# Swaps in a minibinder against ribosome-binding factor A

The target was ribosome-binding factor A from Gammaproteobacteria.

Target sequence: MAREFSRSDRVAAEVQRELATTIQMEFRNPKLGFITVNTVRVSRDLDVAKVYVGVMNADESQIEESLKILNKSAPWLRHALSGRVRMRRVPELRFVFDESIERGARLTTLIENLDLPDKKDDADSD

Starting binder sequence: SMNRAERIYMRVQEKIEEARERGELEEYRAELLRLIRKVEESPEAGTKDYRLLIIGLKNLLDVLEELIRQARAAAAQ

A model of the two together, with the target as the first chain:
Amino acid sequence: MAREFSRSDRVAAEVQRELATTIQMEFRNPKLGFITVNTVRVSRDLDVAKVYVGVMNADESQIEESLKILNKSAPWLRHALSGRVRMRRVPELRFVFDESIERGARLTTLIENLDLPDKKDDADSD
Amino acid sequence: SMNRAERIYMRVQEKIEEARERGELEEYRAELLRLIRKVEESPEAGTKDYRLLIIGLKNLLDVLEELIRQARAAAAQ
Repeated sequence: MAREFSRSDRVAAEVQRELATTIQMEFRNPKLGFITVNTVRVSRDLDVAKVYVGVMNADESQIEESLKILNKSAPWLRHALSGRVRMRRVPELRFVFDESIERGARLTTLIENLDLPDKKDDADSD
Repeated sequence: SMNRAERIYMRVQEKIEEARERGELEEYRAELLRLIRKVEESPEAGTKDYRLLIIGLKNLLDVLEELIRQARAAAAQ
């Protein structure tokens, strides 16, 4: 049975798309670096949207600073978003770091190291 | 300093603006879709930088789609 997407899923998808656009087109802050909007999850009552973000080429302090800037700007971003979406009331935005990206990349590296047949650096060997 | 993933991302931003100025947004959309596929298929696709690059390029595709919608609306007046 093909299940209809819930209302919170539809809101999450619209927020994700329109928020990514809003940030890219209207939020030019060189201190953020390049922010990605990865996943949005909206509470069942549609009051809060958790926005999972990535920050390209950033250490922990740069990530923390980026999240502080985004969360301080959340009311402004919510307002800017309200002009783009079809919903009458936009969820409150809460930005969090997407730890799944680093976790996935670390697992990939671990698997590649376990699968290496030779401990030498032998990139040219057939 | 900027790594290769950031340079690719920045270049796509520039290409979108160039396409907007030249009225070639729909043509560039096909190019961006091909680039995303190429990056997804690259050996680096599992790395942190390229995982973020793929998501970032899809975010820029959303921007491009919005600009296309705006251009079509303006032309229909």

Every structure and every effect on binding described here was computed, not measured.

Trial 1. G46E was predicted to leave binding essentially unchanged and was not kept. In this binder loop, glutamate only grazed the target's Ala105 and Thr108, as glycine had. The binder's Arg51 lost its hold on the target's Gly104 and Thr108 at no evident cost.

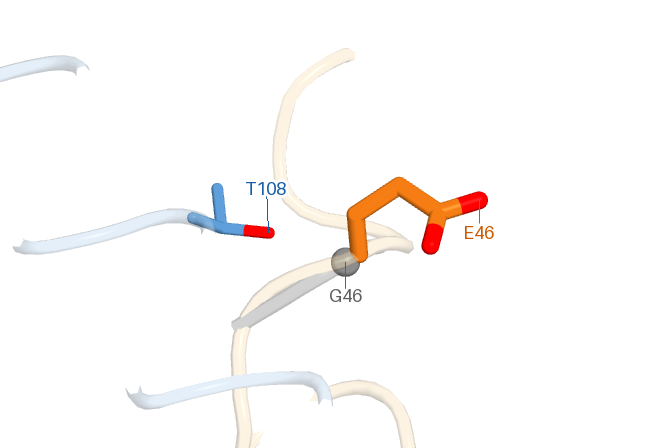
G46E near the target's Thr108, with the old side chain gray, the new one orange and target residues blue. In every panel, a dashed line is a polar contact in that particular model; the text goes by what most predictions agree on, which may be fewer bonds.

Trial 2. E6D was predicted to diminish binding sharply and was dropped. From the binder's first helix, Glu6 had rested against the target's Phe34, Met56 and Asn57 and hydrogen-bonded to Asn57. With aspartate, the binder adopted a different pose, in which Asp6 merely brushed the target's His79. The charge was the same, so the shorter reach was the likely problem.

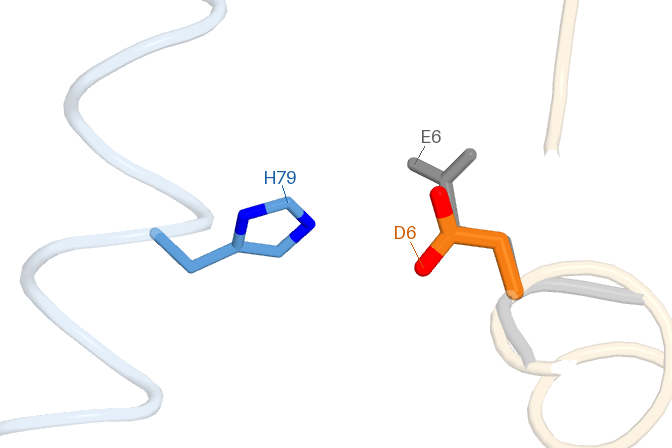
E6D with the target's His79, the old binder overlaid on the new pose.

Trial 3. I55Y was predicted to boost binding, and this variant became the working design. Ile55, in the binder's third helix, had lain against the target's strand residues Thr36 and Asn38. Tyrosine kept Asn38 and traded Thr36 for Ile101, its longer, flat side chain probably helping by spanning from strand to helix. The binder's Lys48, Leu52 and Asn59 also gained packing, against the target's Ile101, Gly54 and Val37 respectively. Binder Glu6 left target Met56, and binder Arg51 lost its hydrogen bond to target Thr108.

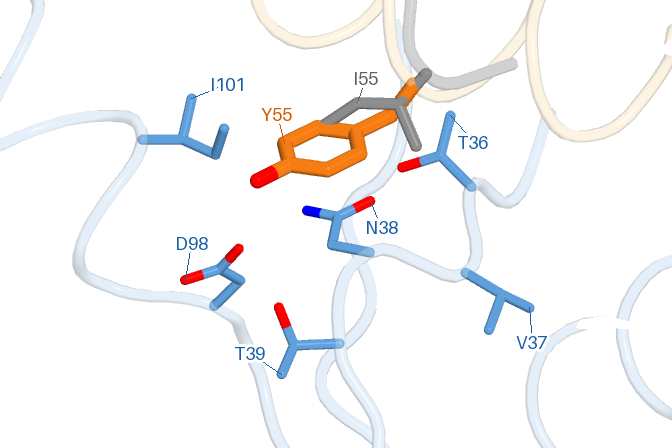
I55Y among the target's Thr36, Val37, Asn38, Thr39, Asp98 and Ile101.

Trial 4. D62W brought a predicted boost in binding and joined I55Y in the working design. Asp62, in the binder's third helix, had packed only against the target's Arg17, whereas tryptophan covered Gln16, Arg17 and Ala20. A broad ring can lie along the carbon stems of glutamine and arginine, which may explain the gain. Nearby, binder Glu65 formed a salt bridge with target Arg17, and binder Glu66 settled against target Met25.

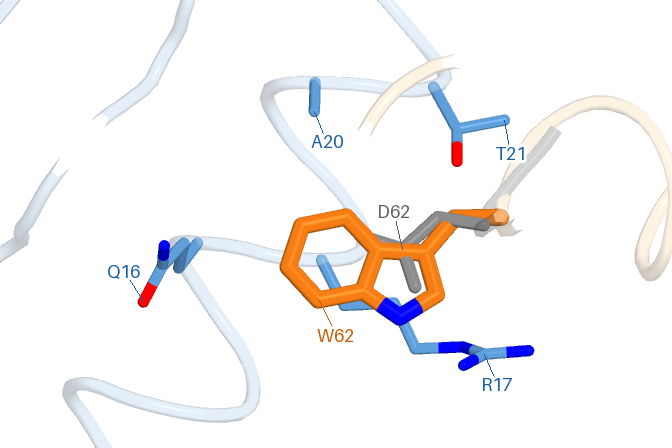
D62W beside the target's Gln16, Arg17, Ala20 and Thr21.

Trial 5. L52F was predicted to diminish binding, so leucine stayed. The binder's Leu52 had nestled against the target's Gly54, Met56 and Ile101. Phenylalanine kept these and added Val55, but the binder's Ser1, Asn3 and Glu6 lost contacts with the target's Asn57. The bulkier ring may have gained local packing at the expense of the fit around the binder's N-terminus.

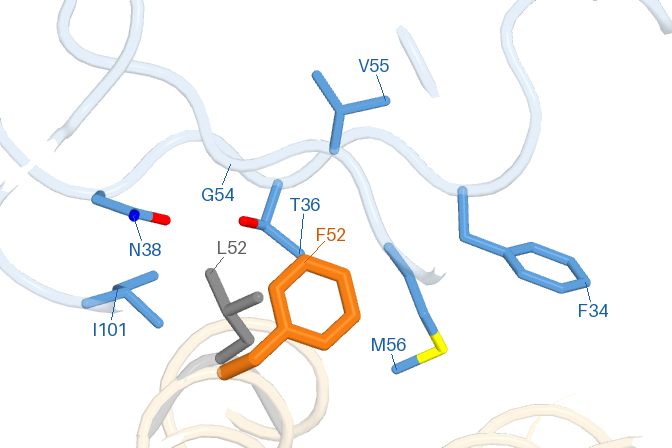
L52F among target residues including Gly54, Val55, Met56 and Ile101.

Trial 6. With L53E, predicted binding diminished greatly, and the swap was discarded. The binder's Leu53 had leaned on the target's Met56, while glutamate found no lasting partner. Packing also lapsed between binder Tyr9 and target Phe34, binder Asn3 and target Asn57, and binder Lys48 and target Ile101. A charge probably suited this nonpolar patch poorly, since it is costly to shield from water.

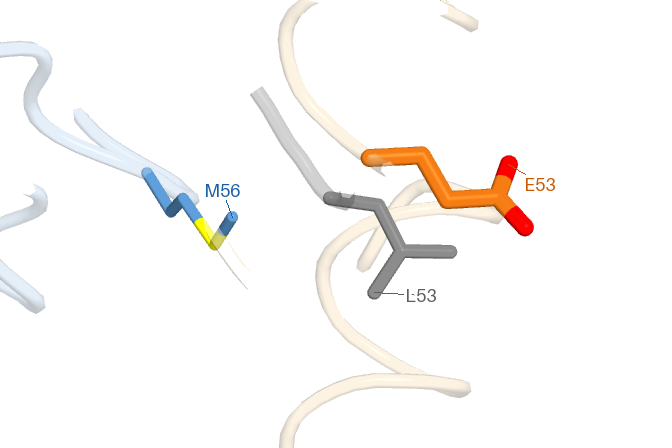
L53E next to the target's Met56.

Trial 7. L60P was predicted to diminish binding severely and was set aside. The binder's Leu60 had sat against the target's Gln24, and proline held no stable contact. The pose shifted, and the binder's Ser1 and Asn3 came away from the target's Asn57. Proline lacks the backbone NH that a helix needs, so it probably distorted the third helix, which carried much of the interface.

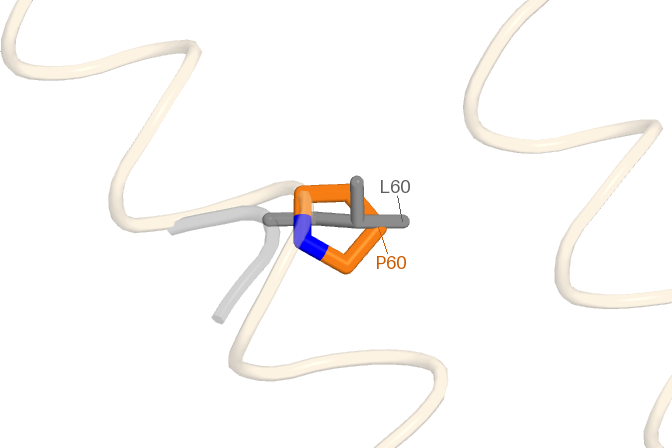
L60P with the old binder overlaid on the new pose and no target residue near enough to draw.

Trial 8. W62H made little predicted difference to binding, and the working design retained tryptophan. Histidine stayed against the target's Arg17 and hydrogen-bonded to its Gln16, but no longer covered Ala20. The salt bridge from binder Glu65 to target Arg17 also disappeared. A smaller ring seemed sufficient, perhaps because the hydrogen bond made up for the lost surface.

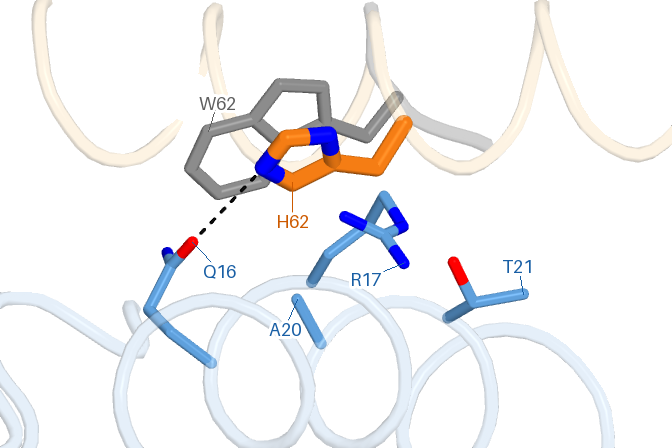
W62H beside the target's Gln16, Arg17, Ala20 and Thr21.

Trial 9. Y55F was predicted neither to boost nor to diminish binding appreciably, so tyrosine remained. Phenylalanine met the same target residues, Asn38 and Ile101. This suggested that the earlier gain at this position came from the aromatic ring, with the hydroxyl adding little.

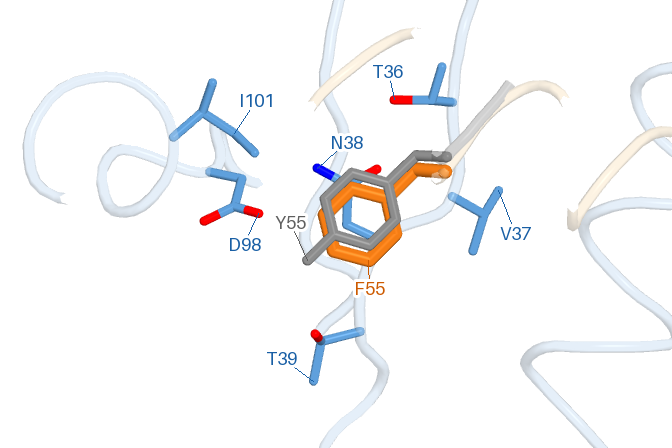
Y55F among the target's Thr36, Val37, Asn38, Thr39, Asp98 and Ile101.

Trial 10. Predicted binding held steady with E65Q, which was not adopted. The binder's Glu65 had formed a salt bridge with the target's Arg17, and neutral glutamine kept no consistent contact. As in trial 8, the bridge appeared dispensable, perhaps because water competes well for charges at the edge of an interface.

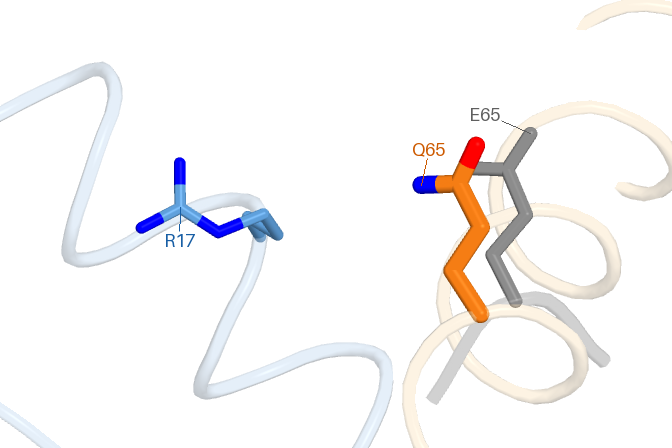
E65Q near the target's Arg17.

Trial 11. P43M was predicted to diminish binding and was left out. Neither proline nor methionine in this binder loop touched the target persistently. Elsewhere, binder Leu53 lost its packing against target Met56, while binder Arg4 picked up contacts with the target's Ile111, Glu112 and Leu114. The contacts did not clearly explain the decline.

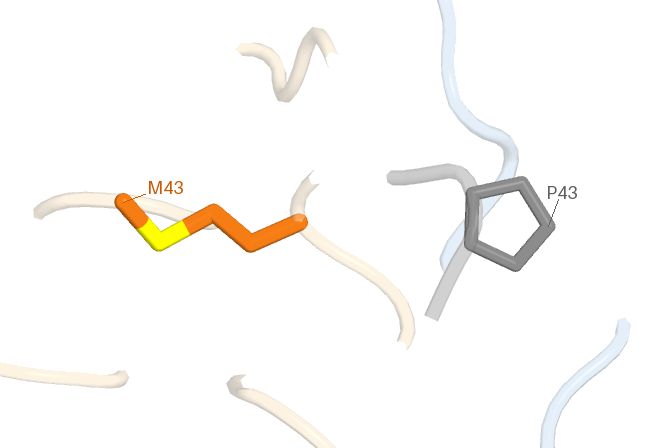
P43M with the old binder overlaid on the new pose and no target residue within drawing range.

Trial 12. R51L had no notable predicted effect on binding, and arginine was retained. In the working design, Arg51 of the third helix only skimmed the target's Ile101 and Ala105. Leucine packed more fully against Ile101, a reasonable nonpolar match, but the added contact seemed to count for little.

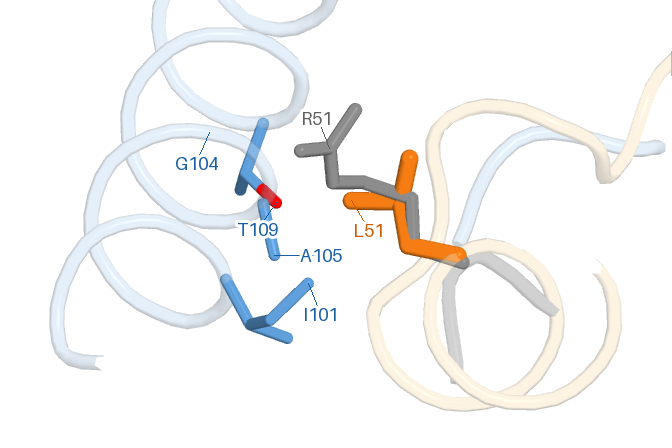
R51L near the target's Ile101, Gly104, Ala105 and Thr109.

Trial 13. P43R was predicted to leave binding about where it was and was not carried forward. Like proline, arginine had no regular target partner, although binder Arg51 gained hydrogen bonds to the target's Thr108 and the backbone of Gly104. Since this loop tolerated arginine, losing proline was unlikely to be the whole reason for the result in trial 11.

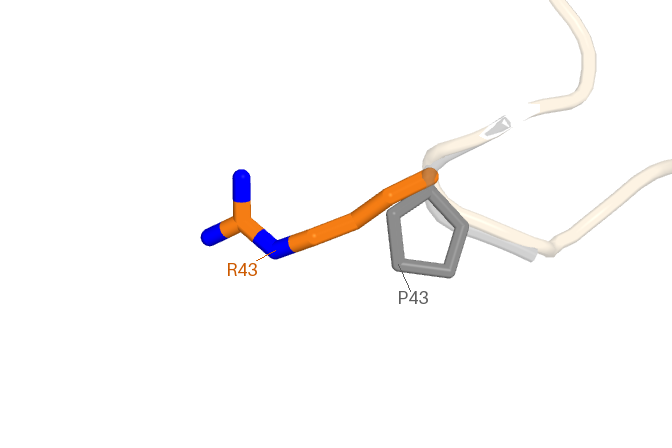
P43R, with no target residue close enough to show.

Trial 14. L67V was neutral for predicted binding, so the working design kept leucine. Leu67, late in the binder's third helix, had rested on the target's Met25, which the shorter valine scarcely reached. The contact appeared minor, possibly because the binder's Val63 and Glu66 also covered that methionine.

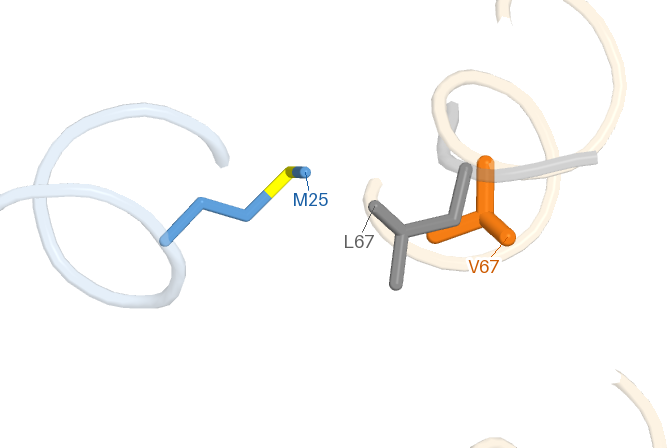
L67V next to the target's Met25.

Trial 15. Y9I was predicted to diminish binding and was not taken up. Tyr9, in the binder's first helix, had packed against the target's Phe34 and Met56 while hydrogen-bonding to its Gln24. Isoleucine kept the packing but could not make the hydrogen bond. The pose shifted, with binder Glu6 and Met10 leaving target Phe34 and binder Leu53 leaving target Met56. Tyrosine's ring and polar tip together probably helped hold the binder in register.

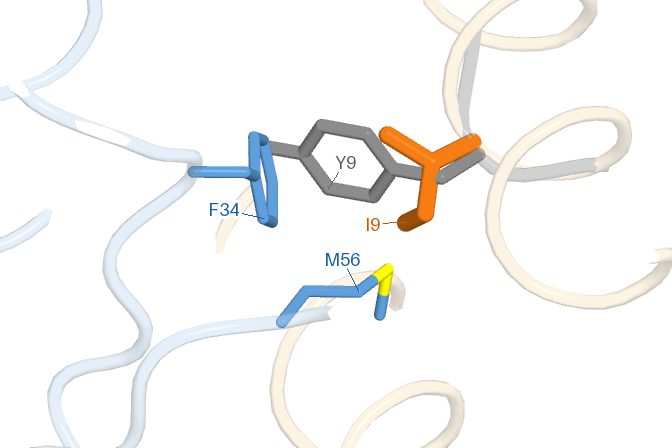
Y9I with the target's Phe34 and Met56, the old binder overlaid on the new pose.

Trial 16. For M2I, the prediction was no real change in binding, and methionine stayed. Both side chains made only glancing contact with the target's Asn57 from the binder's N-terminal loop, so there was probably little to gain or lose.

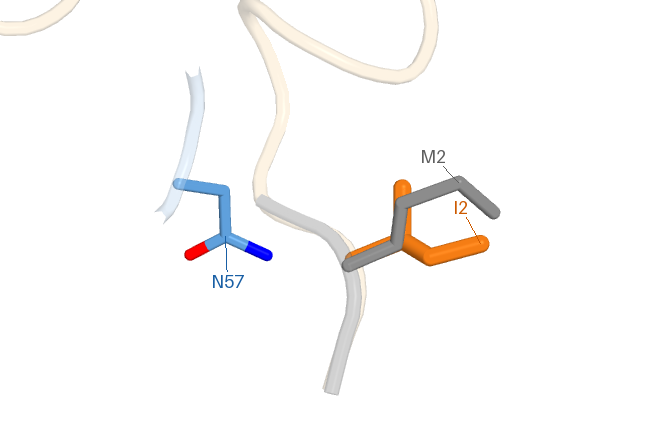
M2I near the target's Asn57.

Trial 17. Q70T left predicted binding much the same and was passed over. Gln70, toward the end of the binder's third helix, had just reached the target's Met25, and threonine made no sustained contact. The position appeared to lie outside the useful interface.

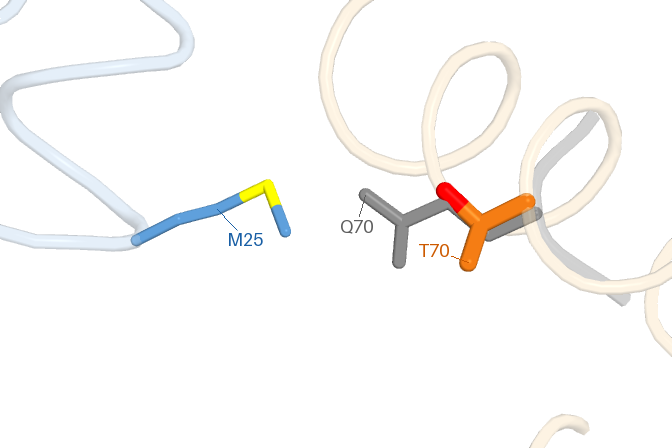
Q70T near the target's Met25.

Trial 18. G46L was predicted to have little effect on binding and was not retained. Glycine in this binder loop had lightly touched the target's Ala105, and leucine touched its Thr108 just as lightly. With glutamate in trial 1 also neutral, the position seemed indifferent to both charge and bulk.

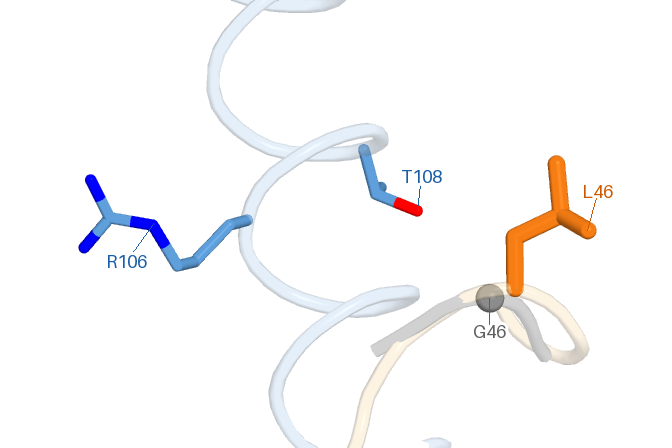
G46L near the target's Arg106 and Thr108.

The best design overall was the working design from trial 4, carrying I55Y+D62W. It was predicted to bind far better than the starting binder, and its interface was modelled with confidence.

Final binder sequence: SMNRAERIYMRVQEKIEEARERGELEEYRAELLRLIRKVEESPEAGTKDYRLLIYGLKNLLWVLEELIRQARAAAAQ

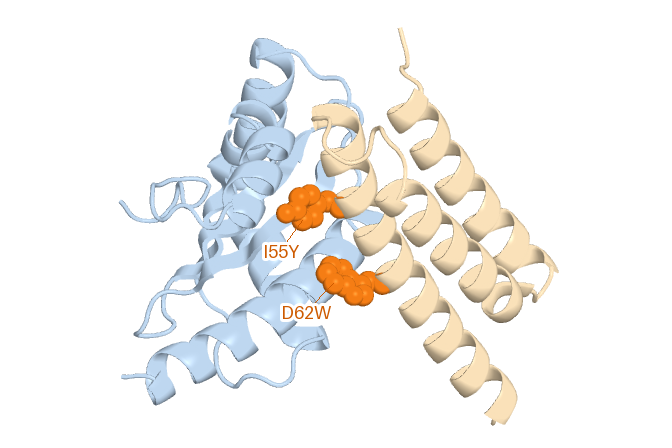
The whole final complex, with the target pale blue, the binder pale orange and the side chains changed from the start as orange spheres.

For this target, the predictions favored aromatic rings at two sites on the binder's third helix. Position 55 did well with tyrosine or phenylalanine against the target's Asn38 and Ile101, and position 62 with tryptophan or histidine against its Gln16 and Arg17. Around the target's Phe34, Met56 and Asn57, they favored keeping the binder's long Glu6, nonpolar Leu52 and Leu53, and Tyr9 with its hydrogen bond to target Gln24. The binder's Asn59 bonded to the backbone of target Val37 in both the starting and final designs, but was never varied.

The predictions argued most strongly against shortening binder residue 6, placing a negative charge at 53 or putting proline into the helix at 60. They also disfavored phenylalanine at 52, isoleucine at 9 and, for unclear reasons, methionine at 43. Binder positions 2, 46, 51, 65, 67 and 70 tolerated the swaps tried, with no clear predicted gain in binding.